# Fitting a nanobody to an acidic, partly oily antitoxin surface

How can one binder cover exposed hydrophobic side chains while also satisfying the carboxylates beside them? Oily groups favor burial, whereas charged groups resist losing water unless they find a polar partner. This mostly helical site, on a ribbon-helix-helix domain antitoxin from Corynebacterium durum, presents both.

Target sequence: MIYRDTVTRKELIDGIELLRSATMEESEESALLERLERGVSDPALSDYIVWSDMTATEIVRIVEAHQPIALS

Starting nanobody sequence: QVQLVESGGGMVQPGGSLRLSCAASGFTFSYYIMAWVRRAPGKGPEWVSTISSRTGSTYYADSVKGRFTISRDNAKNTLYLQMNSLKPEDTALYYCARVSLSSRSYDDVGGGYWGQGTQVTVSS

Predicted structure:
Amino acid sequence: MIYRDTVTRKELIDGIELLRSATMEESEESALLERLERGVSDPALSDYIVWSDMTATEIVRIVEAHQPIALS
Amino acid sequence: QVQLVESGGGMVQPGGSLRLSCAASGFTFSYYIMAWVRRAPGKGPEWVSTISSRTGSTYYADSVKGRFTISRDNAKNTLYLQMNSLKPEDTALYYCARVSLSSRSYDDVGGGYWGQGTQVTVSS
């Protein structure tokens, strides 16, 4: 359990991929983004999702590397 | 519902300045990358500037670099565009845009949500 508020690593990876796919209605997209942003301590998750050649897995590695010490 | 309401447009002489504002509601503003887009008479949309959600990064079209400054106030849910040294070529309808999370380039604003725009007219 790496993240606060019960967002798992798999949920984060799957969520980022889904957000990038542009297949969701706005309300669903907004709710998913909000869940992921609240679930990580890195305040810039959306900045990594957009304009990045990184895969969802690579983004999650960066987020995990910047997590507060209390999560480790 | 996503709502974006632009204001601050008007008529100015060449060399003048204007500050545009965009009031955002219906979404968590601080989570989204925001942009300005303009549409000149008889032309298609032209990307102007983009600002990251929280990291402070800003990007500008070559035609406006050094003259325009994008900024945001996440506490007030407001996006800004300070436009200095205005030229007749800057005459356009200026739109606030929420950038799509599927965007892969800072000038890719086509998949996002746009406001209704505020008119800027630069004329002697």
């Amino acid at each position: 359990m790496i993240y606060r508020d019960t967002v798992t690593r798999k949920e984060l990876i799957d969520g980022i991929e889904l957000l990038r796919s542009a297949t969701m209605e706005e309300s669903e997209e907004s709710a998913l983004l909000e869940r992921l942003e609240r679930g990580v301590s890195d305040p810039a998750l959306s900045d990594y999702i957009v304009w990045s050649d990184m895969t969802a897995t690579e983004i999650v590695r960066i987020v995990e590397a910047h997590q507060p010490i209390a999560l480790s | 519902q996503v709502q974006l309401v632009e204001s601050g447009g008007g008529m100015v002489q060449p060399g003048g300045s204007l500050r545009l504002s965009c009031a955002a509601s219906g979404f968590t503003f601080s989570y989204y990358i925001m942009a300005w887009v303009r549409r000149a008479p008889g032309k298609g949309p032209e990307w102007v500037s983009t600002i990251s959600s929280r990291t402070g990064s800003t990007y500008y079209a070559d035609s406006v670099k050094g003259r325009f400054t994008i900024s945001r106030d996440n506490a007030k849910n407001t996006l800004y565009l300070q436009m200095n040294s205005l030229k007749p070529e800057d005459t356009a309808l200026y739109y606030c845009a929420r950038v799509s999370l599927s965007s892969r380039s800072y000038d890719d604003v086509g998949g996002g949500y746009w406001g209704q725009g505020t008119q800027v007219t630069v004329s002697s």

All structures and outcomes here are computed, not measured, and real binding may differ. Residues are numbered sequentially along each chain, not by an antibody scheme. Each candidate adds mutations to the working design, the best nanobody so far.

## CDR2 and the hydrophobic patch

Would Ser52→Asn/Thr55→Asn mature the binder's affinity?

No, predicted affinity erodes severely. In the starting CDR2, Thr55 hydrogen-bonds to target Asp47, and Ser52 grazes target Asp47 and Trp51. Larger amides may fit poorly where these small hydroxyl groups sit, but the candidate cannot be placed reliably, so its contacts are unknown.

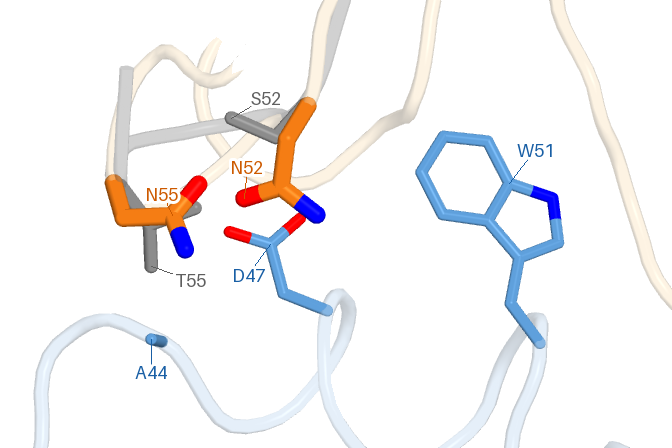
Ser52→Asn/Thr55→Asn overlaid on the earlier pose, with old side chains gray, new ones orange, and target Ala44, Asp47 and Trp51 blue. In every panel, a dashed line is a polar contact in that particular model; the text goes by what most predictions agree on, which may be fewer bonds.

Does Phe27→Asn/Leu101→Phe/Tyr113→Glu make the binder stickier?

No, it is modelled as about equally sticky, and the starting design stays. In CDR3, Phe101 keeps leucine's contacts with target Leu19, Glu29 and Leu33 and adds Ser46, Ile49 and Val50. Binder position 113 loses its packing against target Glu26, while position 27 makes no steady contact either way. Gains and losses may cancel.

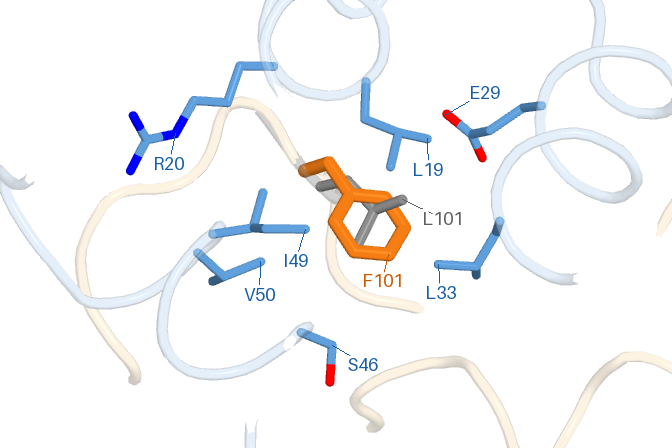
Leu101→Phe among target Leu19, Glu29, Leu33, Ser46, Ile49 and Val50.

Is binding impaired by Ile33→Ser/Ser52→Asn/Ser53→Tyr?

Yes, predicted binding is badly impaired, and no dependable arrangement emerges. Ile33 in CDR1 normally rests on target Val50 and Trp51, and binder Ser53 hydrogen-bonds to target Ser46 and Asp47. The mutations plausibly remove hydrophobic cover while crowding a polar spot.

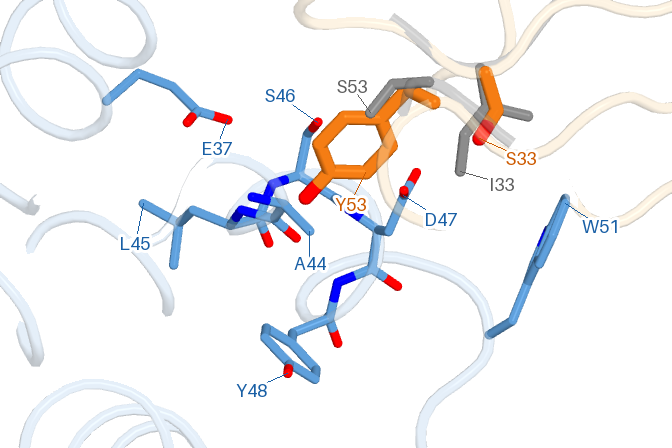
Ser53→Tyr/Ile33→Ser overlaid on the earlier pose, near target Ser46, Asp47 and Trp51.

Would Ser52→Asn/Ser105→Asn strengthen the grip?

No, the expected grip weakens. Both serines, one in CDR2 and one in CDR3, lightly touch target Trp51. There may be little room for asparagine beside that ring, though the candidate's placement is too uncertain to show this.

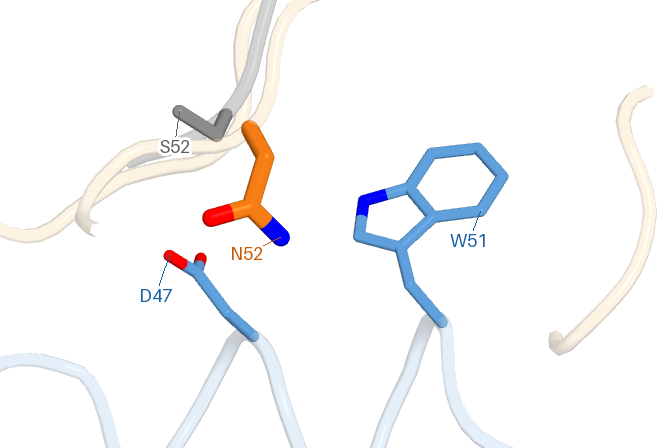
Ser52→Asn beside target Asp47 and Trp51.

## CDR1 and CDR3 along the helices

After Tyr31→Phe/Leu101→Phe/Tyr106→Arg, does binding go down?

No, predicted binding goes up, and this becomes the working design. Binder Phe31 still lies against target Leu33, Glu34 and Glu37, though its backbone hydrogen bond to target Ser46 is gone. Binder Arg106 packs against target Trp51, as tyrosine does. Binder Phe101 gives up target Glu29 but reaches Ser46, Ile49 and Val50. Its larger ring probably covers the hydrophobic patch better, yet no candidate tests it alone.

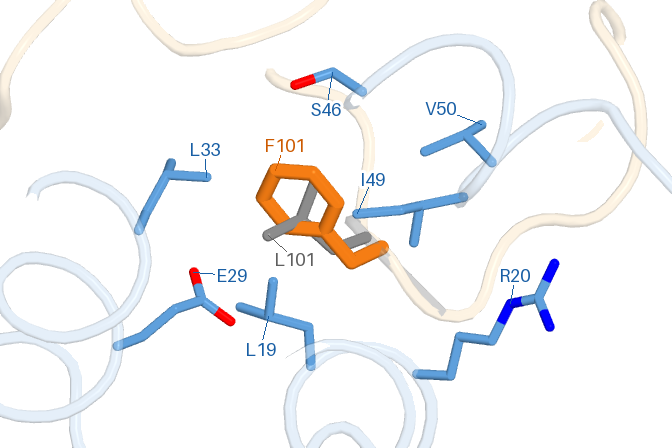
Leu101→Phe with target Leu19, Leu33, Ser46, Ile49 and Val50.

Good or bad for binding: Val99→Pro/Ser102→Arg/Asp107→Arg?

Very bad, by prediction, with no trustworthy pose. These CDR3 positions contribute little direct contact: Val99 brushes target Val50, Ser102 skims the area around target Arg20, and Asp107 has no steady partner. Proline may distort the loop, and arginine at 102 may repel target Arg20.

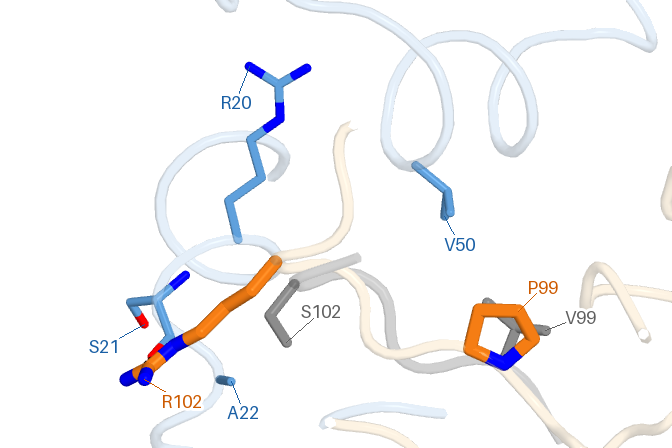
Ser102→Arg/Val99→Pro near target Arg20, Ser21, Ala22 and Val50.

Would Ser30→Arg/Ile33→Pro/Ser53→Gly count as affinity maturation?

No, computed affinity erodes. Binder Pro33 retains target Ser46 and Trp51 but loses Val50, suggesting that isoleucine's reach matters. Binder Gly53 loses a light touch on target Ser46, and position 30 still finds no lasting partner.

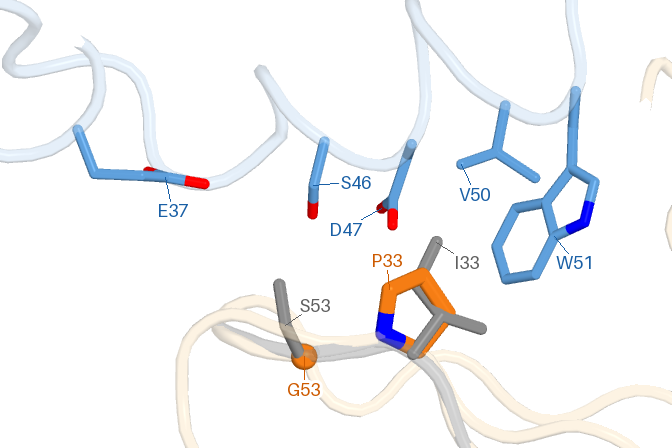
Ile33→Pro/Ser53→Gly beside target Ser46, Asp47, Val50 and Trp51.

Does Phe101→Glu/Tyr113→Arg make the nanobody stickier?

No, it is predicted to be far less sticky, and its position becomes uncertain. Binder Tyr113 only grazes target Glu26, but binder Phe101 covers target Leu19, Leu33, Ile49 and Val50. Burying a carboxylate among those hydrocarbons is the likelier problem.

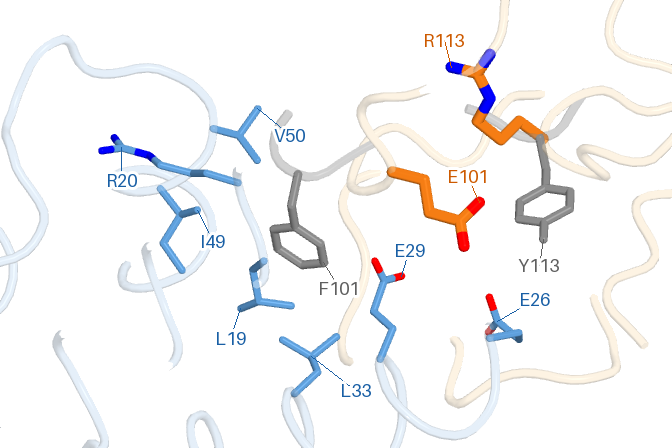
Phe101→Glu/Tyr113→Arg overlaid on the earlier pose, with target Leu19, Glu26, Leu33, Ile49 and Val50.

Does Ile33→Pro/Arg104→Lys impair binding?

Yes, modelled binding is impaired. Binder Lys104 escapes arginine's like-charge encounter with target Arg20 and just touches target Val50. Proline at 33 again loses its packing against that valine, which may outweigh any electrostatic relief.

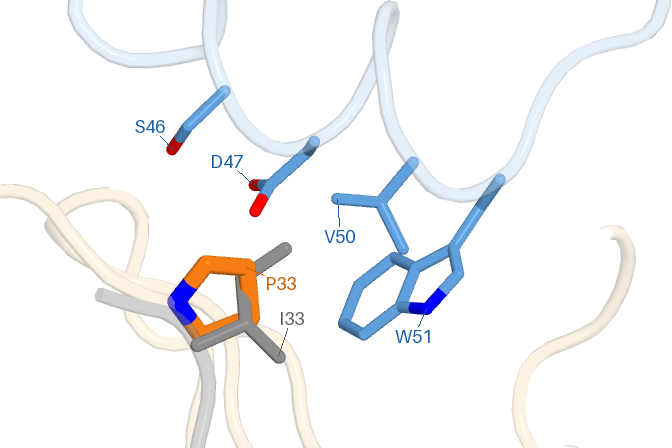
Ile33→Pro with target Ser46, Asp47, Val50 and Trp51.

Would Phe31→Arg/Ile33→Tyr tighten the binder's hold?

No, the predicted hold is much weaker, and the new contacts cannot be trusted. Arginine might seem suited to target Glu34 and Glu37, but it replaces a ring that also covers target Leu33. Tyrosine may be too bulky for isoleucine's place against target Val50 and Trp51.

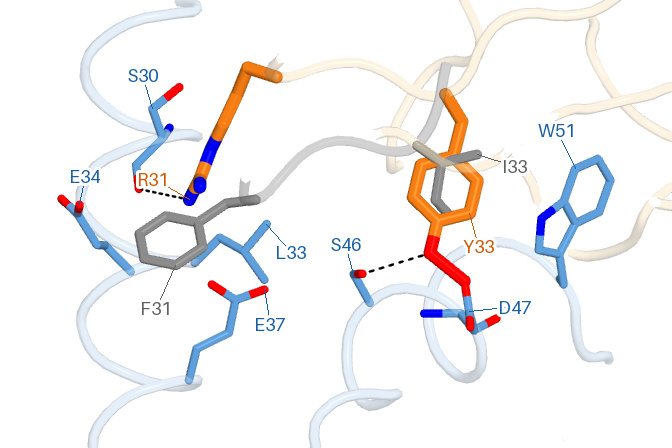
Ile33→Tyr/Phe31→Arg near target Leu33, Glu34, Glu37 and Trp51.

Does binding drop after Phe31→His/Tyr32→Arg?

No, it is expected to stay level, and the working design is unchanged. Binder Arg32 forms a salt bridge with target Glu29, replacing tyrosine's hydrogen bond there and its packing against target Leu33. Binder His31 loses target Glu37, and binder Phe101 loses target Ser46, possibly offsetting the new charge pair.

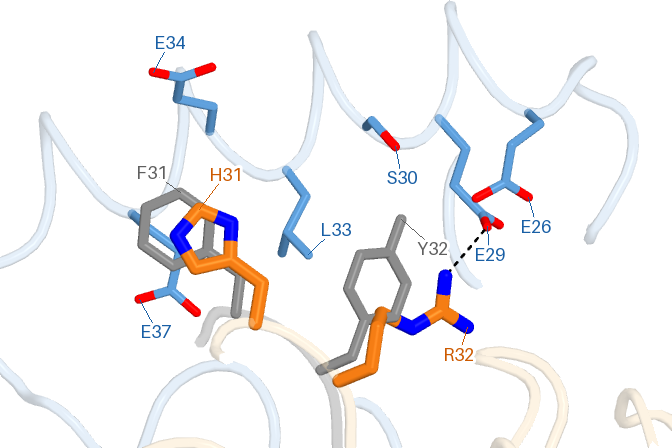
Phe31→His/Tyr32→Arg along target Glu29, Leu33, Glu34 and Glu37.

## Around target Val50 and Trp51

Is Val99→Glu/Arg104→Lys good or bad for binding?

Bad, according to the prediction. Binder Lys104 again avoids target Arg20, but both new side chains merely brush target Val50 and Trp51. Glutamate probably suits this oily neighborhood less well than the valine it replaces.

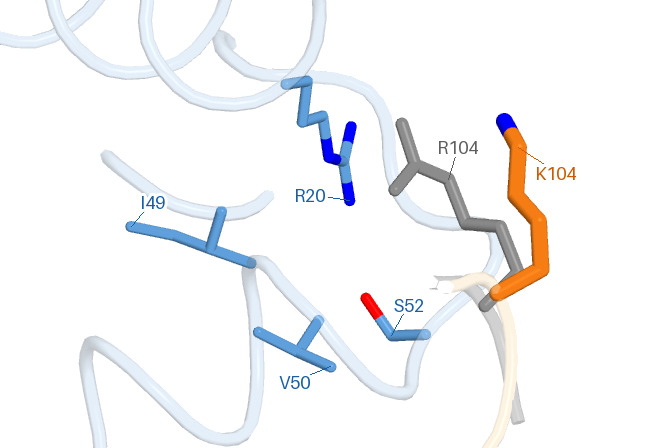
Arg104→Lys near target Arg20, Ile49, Val50 and Ser52.

Is Thr28→Asp/Ser105→Val an affinity-maturing change?

No, computed affinity falls steeply, leaving no convincing pose. In the working design, Thr28 only skims target Glu34, and Ser105 skims target Val50 and Trp51. Aspartate could repel the glutamate, but such faint contacts do not explain so large a loss.

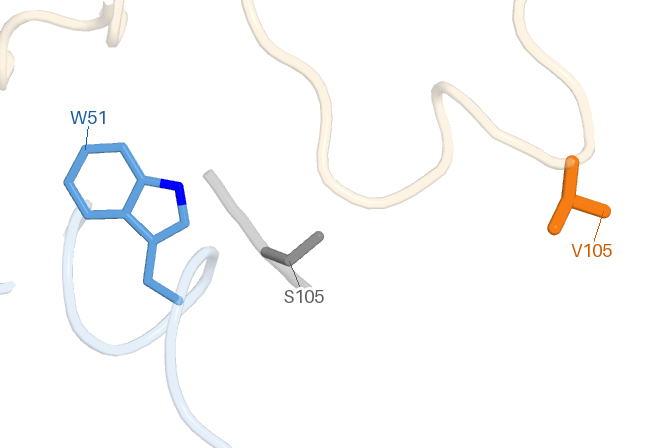
Ser105→Val overlaid on the earlier pose beside target Trp51.

Is the binder stickier with Phe31→His/Ser52→Gln?

No, it is modelled as much less sticky, with an unresolved placement. Histidine replaces the ring lying on target Leu33, Glu34 and Glu37, but that swap is tolerated alongside Tyr32→Arg. Suspicion therefore falls on glutamine, which may not fit where binder Ser52 nestles against target Trp51.

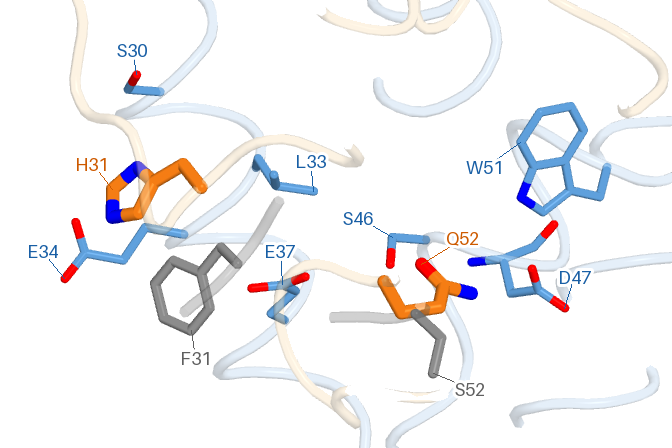
Phe31→His/Ser52→Gln with target Leu33, Glu34, Glu37, Asp47 and Trp51.

## Charged groups and neighboring packing

Is binding impaired by Tyr32→Arg/Ser57→Lys?

Not at all: predicted binding is enhanced, and both mutations join the working design. Binder Arg32 again trades tyrosine's contacts for a salt bridge with target Glu29, this time with binder Phe31 intact. Position 57 in CDR2 has no steady contact before or after, though lysine may add attraction to the acidic surface from a distance. Their contributions cannot be separated.

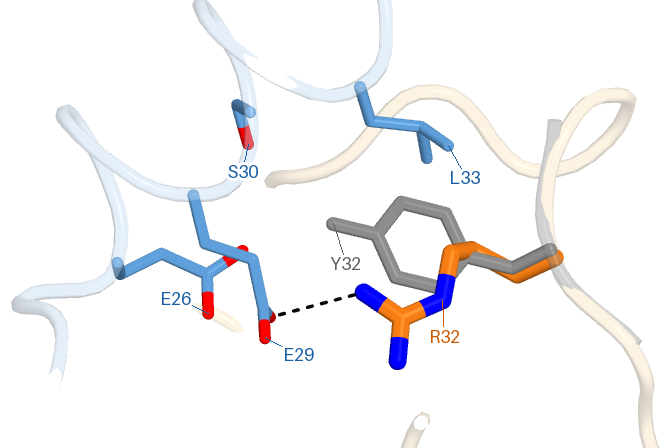
Tyr32→Arg beside target Glu26, Glu29, Ser30 and Leu33.

Would Ser103→Leu/Arg104→Lys strengthen the grip?

Yes, the expected grip strengthens, and both are carried forward. Where Ser103 only grazes target Ile49 and Val50, Leu103 packs against target Arg20 and hydrogen-bonds to it, backbone to backbone. Binder position 104 sheds both its closeness to that arginine and its backbone bond to target Val50.

Elsewhere, binder Phe31 gains target Arg38, while binder Ser52 and Arg106 stop packing against target Trp51, the latter moving near target Arg20. The benefit may come from CDR3 settling differently as a whole.

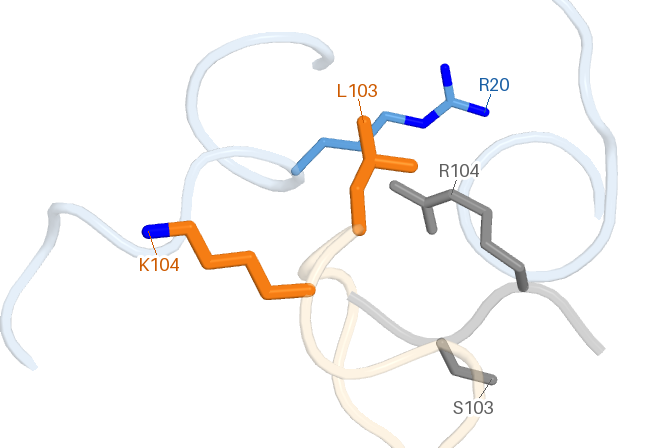
Arg104→Lys/Ser103→Leu beside target Arg20, with the old binder overlaid on the new pose.

After Thr55→Ser/Lys104→Arg/Asp107→Arg, does binding go down?

Yes, predicted binding goes down. Binder Ser55 keeps threonine's contacts with target Pro43, Ala44 and Asp47, and positions 104 and 107 remain without steady partners, so the mutated sites offer little explanation. The cost may be indirect: binder Arg54 loses a hydrogen bond to the backbone of target Glu37, and binder Phe101 loses target Ser46.

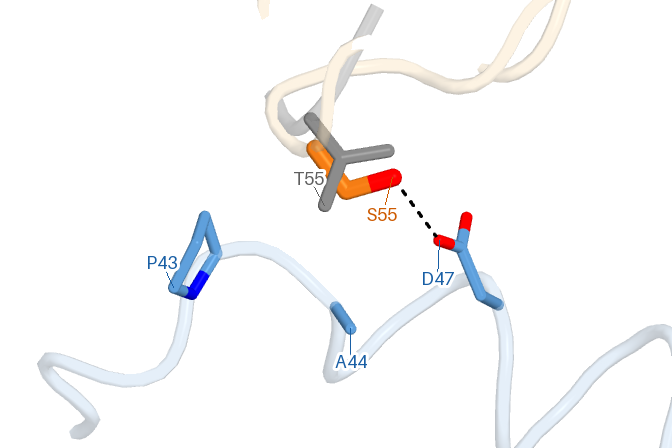
Thr55→Ser with target Pro43, Ala44 and Asp47.

Good or bad for binding: Phe31→Met/Ile33→Thr?

Very bad, as modelled. Binder Met31 loses target Arg38, and the smaller, more polar Thr33 gives up packing against target Ser46, Val50 and Trp51 for glancing contacts. Binder Leu103 also loses its backbone bond to target Arg20, suggesting that poorer CDR1 packing unsettles CDR3.

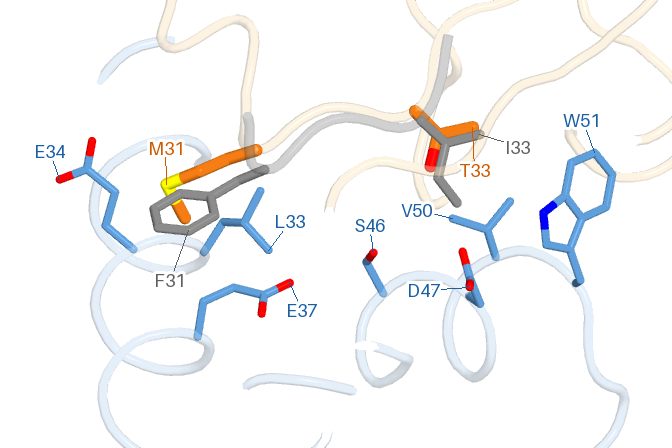
Phe31→Met/Ile33→Thr near target Leu33, Glu34, Glu37, Ser46, Val50 and Trp51.

## The interface as a whole

The best design carries Tyr31→Phe/Tyr32→Arg/Ser57→Lys/Leu101→Phe/Ser103→Leu/Arg104→Lys/Tyr106→Arg. It is predicted to bind far better than the starting nanobody, with a confidently modelled interface.

Its sequence: QVQLVESGGGMVQPGGSLRLSCAASGFTFSFRIMAWVRRAPGKGPEWVSTISSRTGKTYYADSVKGRFTISRDNAKNTLYLQMNSLKPEDTALYYCARVSFSLKSRDDVGGGYWGQGTQVTVSS

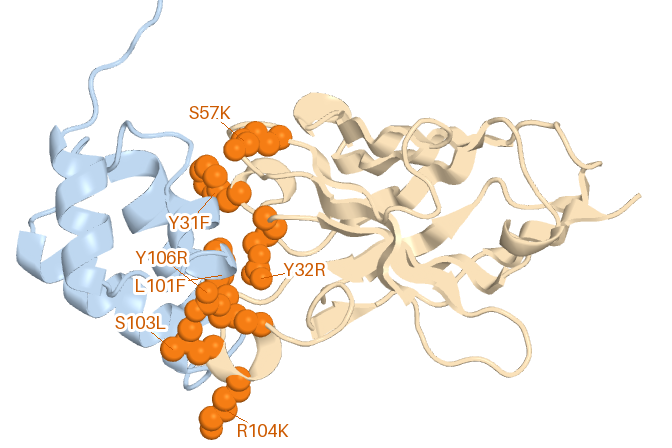
The final complex, with the target pale blue, the binder pale orange, and side chains that differ from the start as orange spheres.

What does this target want from a binder?

The predictions favor well-fitted hydrophobic cover: binder Phe101 over target Leu19, Leu33, Ile49 and Val50, binder Ile33 against target Val50 and Trp51, and binder Phe31 along the helix bearing target Leu33 and Glu37. Binder Leu103, introduced together with Lys104, extends the packing to target Arg20.

They also favor arginines that can reach carboxylates. Binder Arg32 pairs with target Glu29, Arg98 with target Glu26 and Glu29, Arg54 with target Glu37, and Arg106 with target Asp53. In CDR2, small hydroxyl side chains at 52 and 55 hydrogen-bond to target Asp47, while binder Thr50 and Tyr59 lie against target Trp51.

The predictions disfavor candidates that enlarge binder Ser52, replace Ile33, or put glutamate at 99 or 101. Positive charge is no general remedy, since candidates with arginine at 31, 102 or 107 are also predicted to bind less well. Because every candidate combines mutations, these preferences for individual positions remain inferences.